# Side-chain swaps in an antibody against RadC

The target is the DNA repair protein RadC from Alcaligenaceae, possibly a single domain of it: MNRPAVVRDFCISLLSHEVVEKCLLLLVNTRHQLIHHEEASRGTLNQTAVYPREIAATALRHNAWGVILAHNHPSGLAQPSLADIQLTQQLRRGLALLDIRLVDHIIVAGATAISLAELGKL

The starting antibody Fv, numbered sequentially along each chain: VH: EVQLVQSGAEVKKPGESLKISCKGSGYTFTDYSIGWVRQMPGKGLEWMGFIDPYNSETNYAPSFQGQVTISADKSISTAYLQWSSLKASDTAMYYCARGYTRLFPGLLGSWGQGTLVTVSS VL: DIQMTQSPSSLSASVGDRVTITCRASQSIDKFLAWYQQKPGKAPKLLIYAASTLQSGVPSRFSGSGSGTDFTLTISSLQPEDFATYYCQQVYTSPYTFGQGTKVEIK

In silico complex, binder last:
């Protein structure tokens, strides 16, 4: 079992039963070990609810090397929206200015999850 | 396959030192943490701590901090648990286990067969 | 430290019975819970992680549920090979503590 599959399984466990959109922030060190996690937003996910500066502040407080972002689609459709992709690219560029890596963005829909990194949308 | 092979059973007297080993194979040793778990006779599992073999960083449960030393020699893919002065209360089975994933070092995947340590006068 | 309390400490059941083991954390651990099976004379083995995800090769009669502080391991139809001691473990924060175990004896 490879590491990406287990990360997706964990995200499914945390998000699959949420009836509203919920965004989780997972902070990792250079060894990709989880050092902190928290809810980044609850409710309808949009660019105004997830700011690179707030993510960066949290990452800096915990001395994180990297960030994994995860959120659910209550609709049951795992396919990333254009807004999801634009948010991801905006976050990646913003975090990169501070030498913080956006490692992945995981989208959970029901019992499935997709990785934007694996789709080349990161 | 991933294998963790531990050193053989030990019979020791109080006050003696001891270093037991856990050799990993079938994977890149420095990619995963190694945890140690104590099981006293007839008792449950107790998490003792882990080591990241890449940089030798350790994390100990408070009750084991200062009581044992966890170390690794990555050149031979081996982790160690050692005591400078054994007590009779150290009599137990000791397991090493590899982190299931890099992300969750407390989550234990593959386990060694255990090393029985008996400390008696 | 987060204490993990299992119930019952032991149980006796017949082949085919539905067996339920509970685990309670002293504070919320979200879904950061694992279950292990240990047969006599053997090392533990991972059954379930993330509270409800079965490890590869684990029979489907095993299931896990719960979130926060209360978790359950269920064996839907007990088999002779399920005679073992079962442990929960929180993997939320160090020290990654185990429950005290539940011994399942098959009558």
């Amino acid at each position: 079992m490879n590491r990406p599959a287990v990360v997706r399984d964990f995200c499914i466990s945390l998000l699959s039963h949420e009836v509203v959109e919920k965004c989780l922030l997972l902070l990792v060190n250079t060894r990709h070990q989880l050092i902190h996690h928290e809810e980044a937003s609850r409710g309808t996910l949009n660019q105004t609810a997830v700011y690179p500066r707030e993510i960066a502040a949290t990452a800096l407080r915990h001395n994180a090397w990297g960030v994994i972002l995860a959120h659910n689609h209550p609709s049951g459709l795992a396919q990333p929206s254009l807004a999801d992709i634009q948010l991801t690219q905006q976050l990646r560029r913003g975090l990169a200015l501070l030498d913080i890596r956006l490692v992945d963005h995981i989208i959970v829909a029901g019992a499935t999850a997709i990785s934007l990194a694996e789709l080349g949308k990161l | 396959e991933v294998q963790l092979v531990q050193s053989g059973a030990e019979v020791k007297k109080p006050g003696e030192s001891l270093k037991i080993s856990c050799k990993g194979s079938g994977y890149t040793f420095t990619d995963y943490s190694i945890g140690w778990v104590r099981q006293m006779p007839g008792k449950g599992l107790e998490w003792m701590g882990f080591i990241d073999p890449y940089n030798s960083e350790t994390n100990y449960a408070p009750s084991f901090q200062g009581q044992v030393t966890i170390s690794a020699d990555k050149s031979i893919s081996t982790a160690y648990l050692q005591w400078s002065s054994l007590k009779a209360s150290d009599t137990a089975m000791y397991y090493c286990a590899r982190g299931y994933t890099r992300l969750f070092p407390g989550l234990l995947g593959s386990w060694g067969q255990g090393t029985l340590v008996t400390v008696s006068s | 430290d987060i204490q993990m309390t299992q119930s019952p400490s032991s149980l006796s059941a017949s082949v085919g019975d539905r067996v339920t083991i509970t685990c309670r954390a002293s504070q919320s651990i979200d879904k950061f819970l694992a279950w292990y099976q240990q047969k006599p004379g053997k090392a533990p083995k991972l059954l379930i992680y993330a509270a409800s995800t079965l490890q590869s090769g684990v029979p489907s009669r095993f299931s896990g549920s719960g979130s926060g502080t209360d978790f359950t391991l269920t064996i839907s139809s007990l088999q002779p090979e399920d005679f073992a001691t079962y442990y929960c473990q929180q993997v939320y924060t160090s020290p990654y503590t185990f429950g005290q175990g539940t011994k399942v004896e098959i009558k």

All structures and binding outcomes here come from a model, and none has been measured.

## VH T101D

The first mutant, VH T101D in CDR-H3, is much less likely to bind than the starting design, by the model. The threonine rests against V6 on a target helix, while the aspartate version has no reliable predicted placement. Trading a methyl group for a charge beside a valine could be costly, but that is only a guess. The starting design remains the reference.

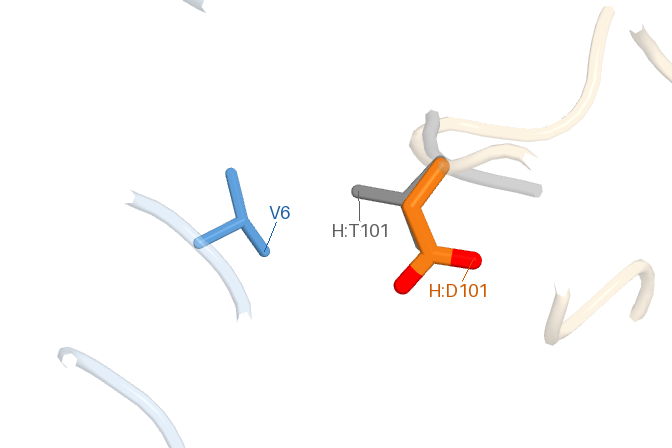
VH T101D near target V6, overlaid on the reference pose, with the old side chain gray, the new one orange and target residues blue. Throughout, dashed lines are the polar contacts of just the one model drawn; only those that persist from model to model count as bonds in the text.

## VH Y100L and VL Y49W

With VH Y100L in CDR-H3 and VL Y49W in the framework, the model finds binding less likely. Both tyrosines lie against target V6, and VL Y49 also packs with and hydrogen bonds to target D9. Leucine gives up an aromatic ring, and tryptophan replaces a hydroxyl-bearing ring with a bulkier one. Either could disturb the fit, but the mutant's pose is too uncertain to say which. Neither swap is kept.

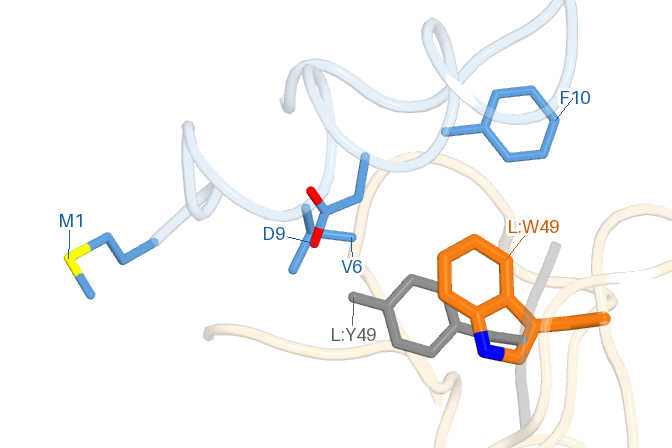
VL Y49W with target M1, V6, D9 and F10.

## VH R102D and VL A50V

Pairing VH R102D in CDR-H3 with VL A50V in CDR-L2 makes binding far less likely, by the model. VH R102 leans on target H32 and sits near the like charge of target R31, so an acid looks attractive on paper. VL A50 fits against target F10, its backbone hydrogen bonding to target S13.

The model cannot settle on a pose for this mutant. Aspartate may be too short to replace arginine's packing, or valine may crowd a spot suited to alanine. The reference stays.

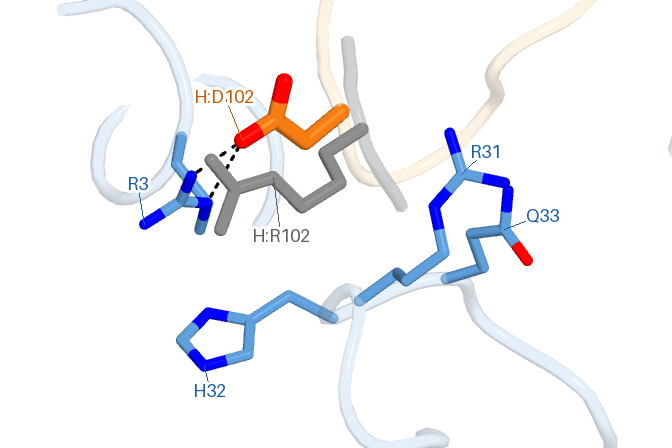
VH R102D with target R3, R31, H32 and Q33.

## VH T101D and VL V91L

VH T101D returns, now with VL V91L in CDR-L3, and the model rates this mutant more likely to bind. VH D101 lies against target V6, as the threonine did. VL V91 had no consistent contact, whereas the longer leucine just reaches target F10.

Nearby, VH F104 picks up target V6 as VL Y49 lets go of it. VH D52 adds packing against target R31, and VL K31 gains a hydrogen bond to the backbone of target S13.

Since the aspartate alone fared badly, the leucine makes the difference in this background, perhaps by helping neighboring loops settle. Whether it would help without the aspartate is untested. Both swaps enter the new reference.

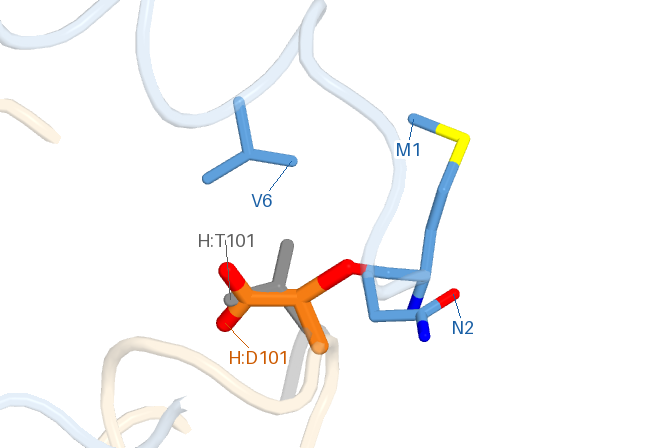
VH T101D with target M1, N2 and V6.

## VL D30T

The CDR-L1 swap VL D30T gives a mutant that is more likely to bind, by the model. In the reference, the aspartate sits against target L14. Threonine only grazes L14 and target H37, and a contact between VH Y32 and target M1 disappears.

These contacts do not explain the gain well. One possibility is that a neutral side chain is easier to accommodate beside leucine than a carboxylate, which prefers water. VL T30 is carried forward.

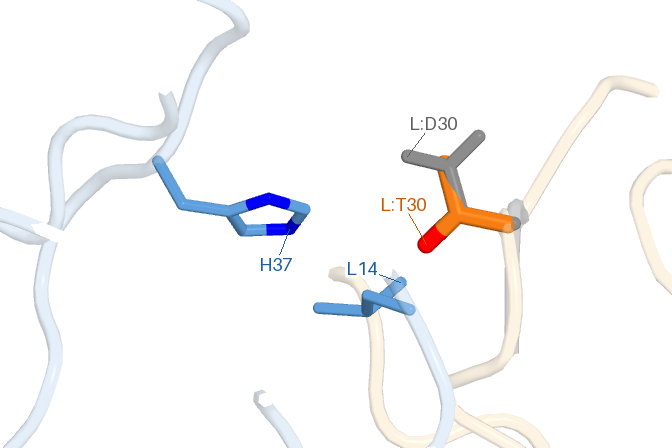
VL D30T with target L14 and H37.

## VH Y54D

VH Y54D, in CDR-H2, leaves the antibody much less likely to bind in the model. The tyrosine lies against R31 in a target loop, and with aspartate there is no dependable pose. An aromatic ring offers arginine a broad surface to rest on. That surface is probably worth more here than another negative charge, especially as VH D52 already supplies a salt bridge. The tyrosine stays.

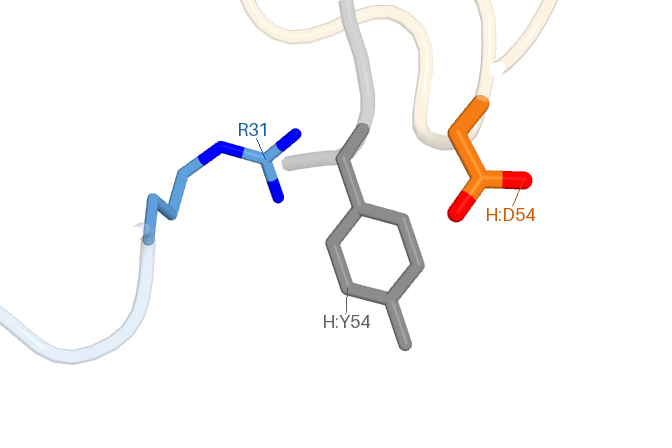
VH Y54D with target R31.

## VH D52E and VL F32Y

By the model, a mutant carrying VH D52E in CDR-H2 and VL F32Y in CDR-L1 is far less likely to bind. VH D52 packs and forms a salt bridge with target R31, while VL F32 nestles among target F10, L14, L34 and H37.

Both swaps look conservative, yet the complex becomes uncertain. Glutamate's extra carbon could misplace the charge, or tyrosine's hydroxyl could intrude on a largely hydrophobic patch. Their effects cannot be separated, and both are dropped.

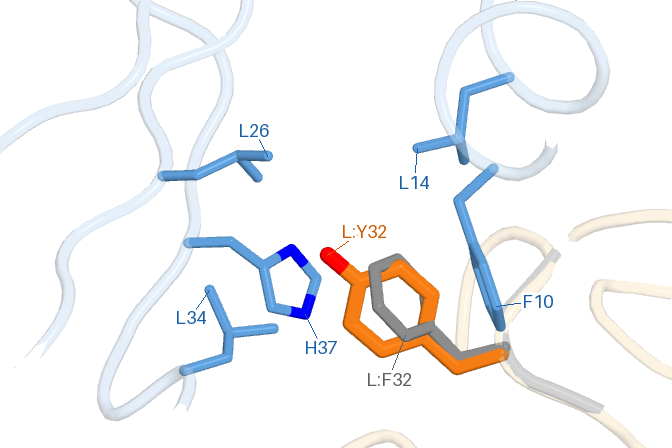
VL F32Y overlaid on the reference pose, with target F10, L14, L26, L34 and H37.

## VL F32W

Changing that CDR-L1 position alone, with VL F32W, also makes predicted binding much less likely. No trustworthy pose replaces phenylalanine's fit against target F10, L14, L34 and H37. Tryptophan is still aromatic, so size or shape is the likely problem: the site may have little room beyond a plain phenyl ring. The reference is unchanged.

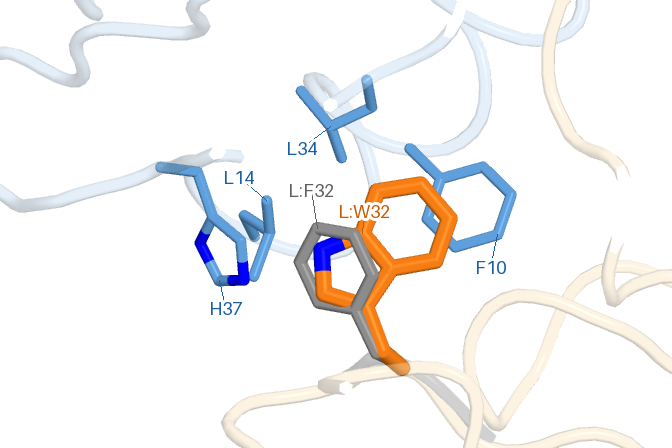
VL F32W overlaid on the reference pose, with target F10, L14, L34 and H37.

## VH F104A

The model judges VH F104A, in CDR-H3, far less likely to bind. The phenylalanine spans target V6 and F10 on the helix and L34 in the loop. Alanine's methyl group cannot cover that distance, and the model no longer places the antibody with any certainty. The ring appears to be a central hydrophobic anchor, and it is retained.

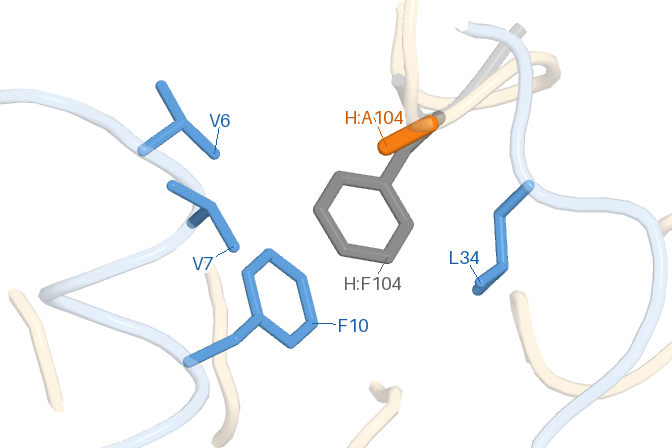
VH F104A overlaid on the reference pose, with target V6, V7, F10 and L34.

## VH L103Y and VL Y49L

Next come VH L103Y in CDR-H3 and the framework swap VL Y49L, which together are much less likely to bind, by the model. VH L103 touches target V7 and makes a backbone-to-backbone hydrogen bond with target L34. VL Y49 now lies along target V6, D9 and F10, hydrogen bonding to D9.

The mutant's pose is unresolved. A rigid tyrosine ring may fit poorly at VH 103, and leucine at VL 49 has no way to make the side-chain hydrogen bond. Either could be responsible, and neither is kept.

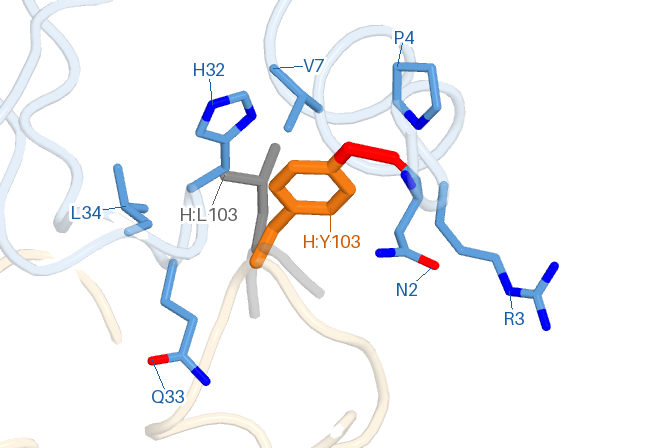
VH L103Y with target N2, R3, P4, V7, H32, Q33 and L34.

## VH Y100E and VL Y92R

Binding becomes less likely, by the model, with VH Y100E in CDR-H3 and VL Y92R in CDR-L3. VH Y100 rests on target R3 and V6 in the reference, but glutamate holds no lasting contact, despite having the opposite charge to R3. VL R92 packs against target H37 much as the tyrosine did.

VH R102 gains packing with target R31, and VL T30 packs and hydrogen bonds with target H37. However, the hydrogen bonds from the VH T30 backbone to target R31 and from VL K31 to the target S13 backbone are lost. The missing VH Y100 ring is a plausible cause, though the pair does not isolate it. The reference stands.

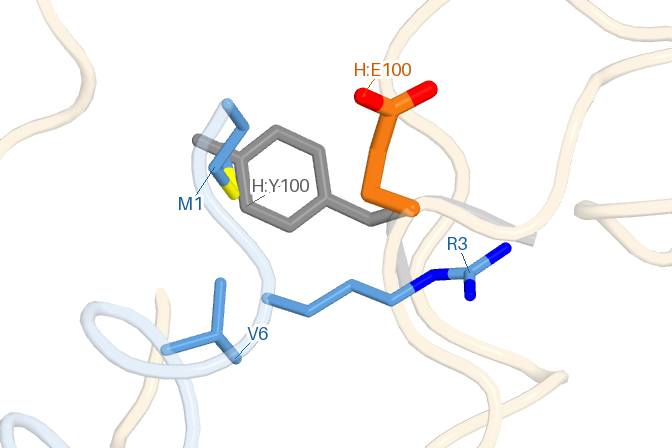
VH Y100E with target M1, R3 and V6.

## VH F50G and VH D101Y

Combining VH F50G in CDR-H2 with VH D101Y in CDR-H3 yields a mutant the model considers far less likely to bind. VH F50 only brushes target Q33, and VH D101 sits against target V6. No clear pose emerges after the swaps. Glycine may remove support for the antibody's own loops, or tyrosine may be too bulky beside the helix. Both swaps are discarded.

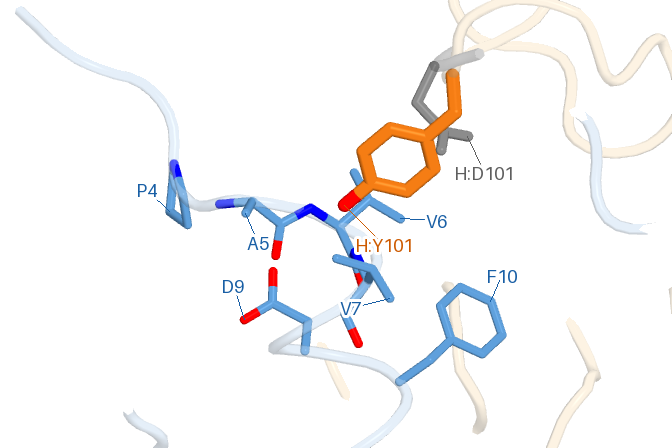
VH D101Y overlaid on the reference pose, with target P4, A5, V6, V7, D9 and F10.

## VL K31L and VL Y92S

VL K31L in CDR-L1 plus VL Y92S in CDR-L3 is much less likely to bind, according to the model. The lysine packs along target S13 and L14 and hydrogen bonds to the S13 backbone, whereas leucine keeps only L14. At VL 92, serine trades ring packing on target H37 for a hydrogen bond.

Target S13 also loses its bond to the VL A50 backbone and gains one to VL T53. New packing appears between VH R102 and target R31, and between VL T30 and target H37. These gains apparently fail to replace what the longer side chains provided, so the reference is kept.

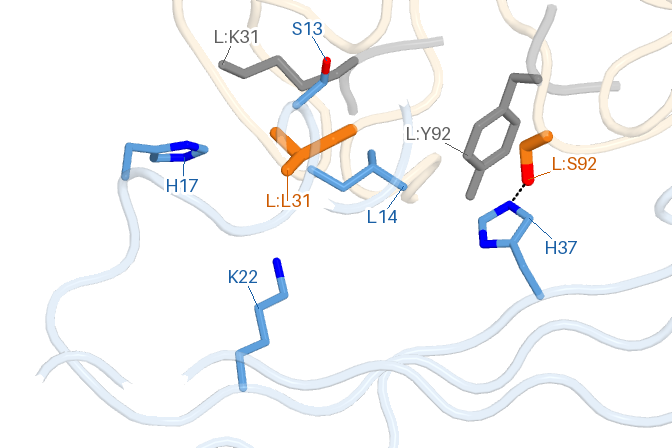
VL K31L and VL Y92S with target S13, L14, H17, K22 and H37.

## VH L103Q

For VH L103Q in CDR-H3, the model's verdict is that binding is far less likely. Leucine packs against target V7 while its backbone pairs with target L34, and glutamine leaves the pose in doubt. The backbone could in principle still make its bond, so the likelier problem is a polar amide in hydrophobic surroundings. The swap is not kept.

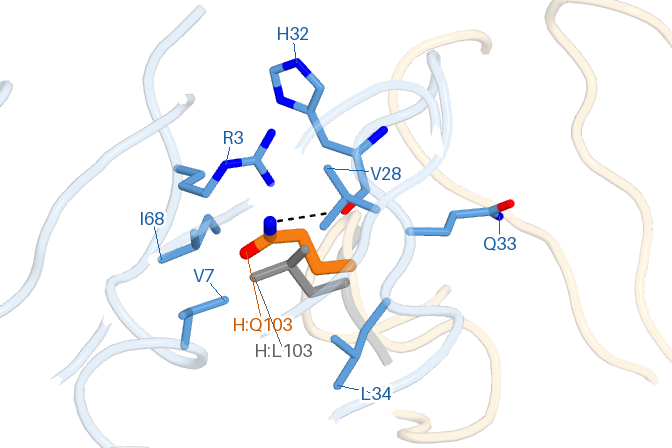
VH L103Q with target R3, V7, V28, H32, Q33, L34 and I68.

## VH L107V

Another CDR-H3 swap, VH L107V, is much less likely to bind, by the model. The leucine makes only glancing contact with target F10, yet the valine mutant cannot be placed reliably. So light a contact hardly explains so large an effect. Leucine may support the loop's shape in a way that shorter, beta-branched valine cannot. It stays in the reference.

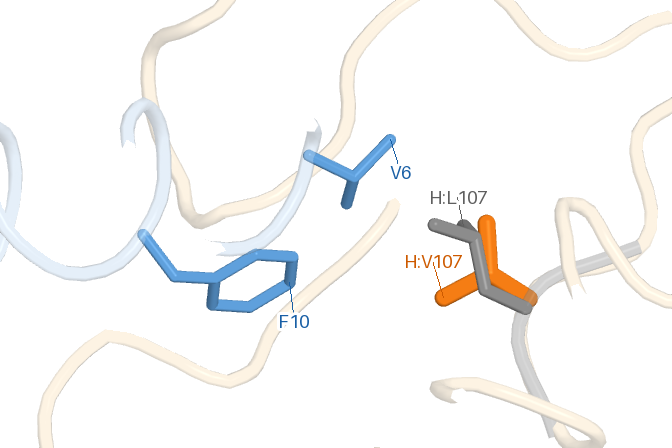
VH L107V overlaid on the reference pose, with target V6 and F10.

## VH L103M

With VH L103M in CDR-H3, the model finds the antibody far more likely to bind. Methionine keeps leucine's contact with target V7 and the backbone bond to target L34. It also packs against L34 and reaches V28 and I68 on the target's strands. Elsewhere, VH F104 gains target V7 and VL T30 hydrogen bonds to target H37, while VL K31 loses its bond to the target S13 backbone.

Methionine's unbranched, flexible chain seems to reach into a hydrophobic recess that leucine leaves unfilled. Glutamine has similar reach but is polar, which suggests that both length and a nonpolar tip matter. This mutant becomes the reference.

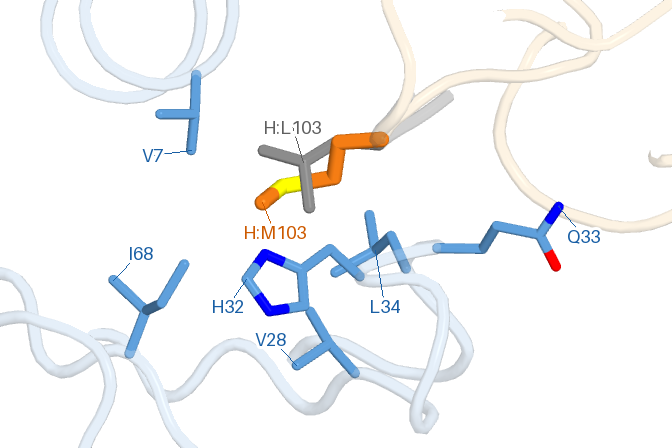
VH L103M with target V7, V28, H32, Q33, L34 and I68.

## The resulting design

The best design overall carries VH T101D, VH L103M, VL D30T and VL V91L. By the model, it is far more likely to bind than the starting antibody, and its interface is predicted with confidence.

Its sequence is: VH: EVQLVQSGAEVKKPGESLKISCKGSGYTFTDYSIGWVRQMPGKGLEWMGFIDPYNSETNYAPSFQGQVTISADKSISTAYLQWSSLKASDTAMYYCARGYDRMFPGLLGSWGQGTLVTVSS VL: DIQMTQSPSSLSASVGDRVTITCRASQSITKFLAWYQQKPGKAPKLLIYAASTLQSGVPSRFSGSGSGTDFTLTISSLQPEDFATYYCQQLYTSPYTFGQGTKVEIK

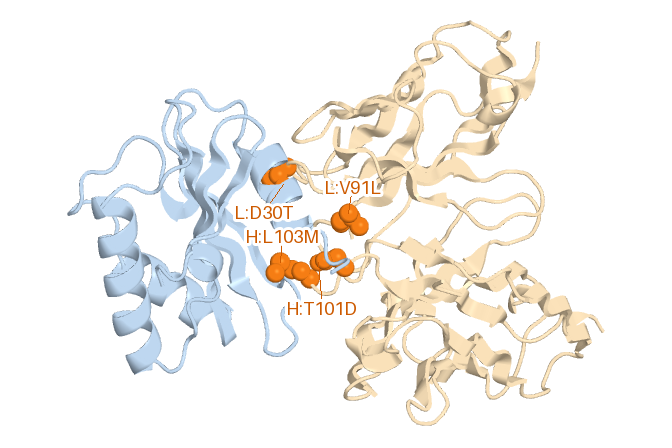
The final complex, with the target pale blue, the antibody pale orange and side chains that differ from the start shown as orange spheres.

## What RadC wants from a binder

The predictions favor close hydrophobic packing between the target's helix, loop and strands. VH 103 suits a long, flexible, nonpolar side chain that reaches target V7, V28, L34 and I68. Phenylalanine is favored at VH 104, across target V6, V7, F10 and L34, and at VL 32, against target F10, L14, L34 and H37.

Around that core, the model favors an aromatic VH Y54 beside target R31, with VH D52 providing the salt bridge. It prefers neutral threonine to aspartate at VL 30, near target H37, and leucine to valine at VH 107. VH D101 is favored only in the company of VL L91.

On weaker evidence from paired swaps, the predictions support keeping VH Y100 by target V6, VL Y49 by target D9, VL A50 and VL K31 by target S13, and VL Y92 by target H37. They argue against putting a polar group in the hydrophobic recess, shrinking VH F104, enlarging VL F32, or giving up an aromatic ring simply to offer a target arginine an opposite charge.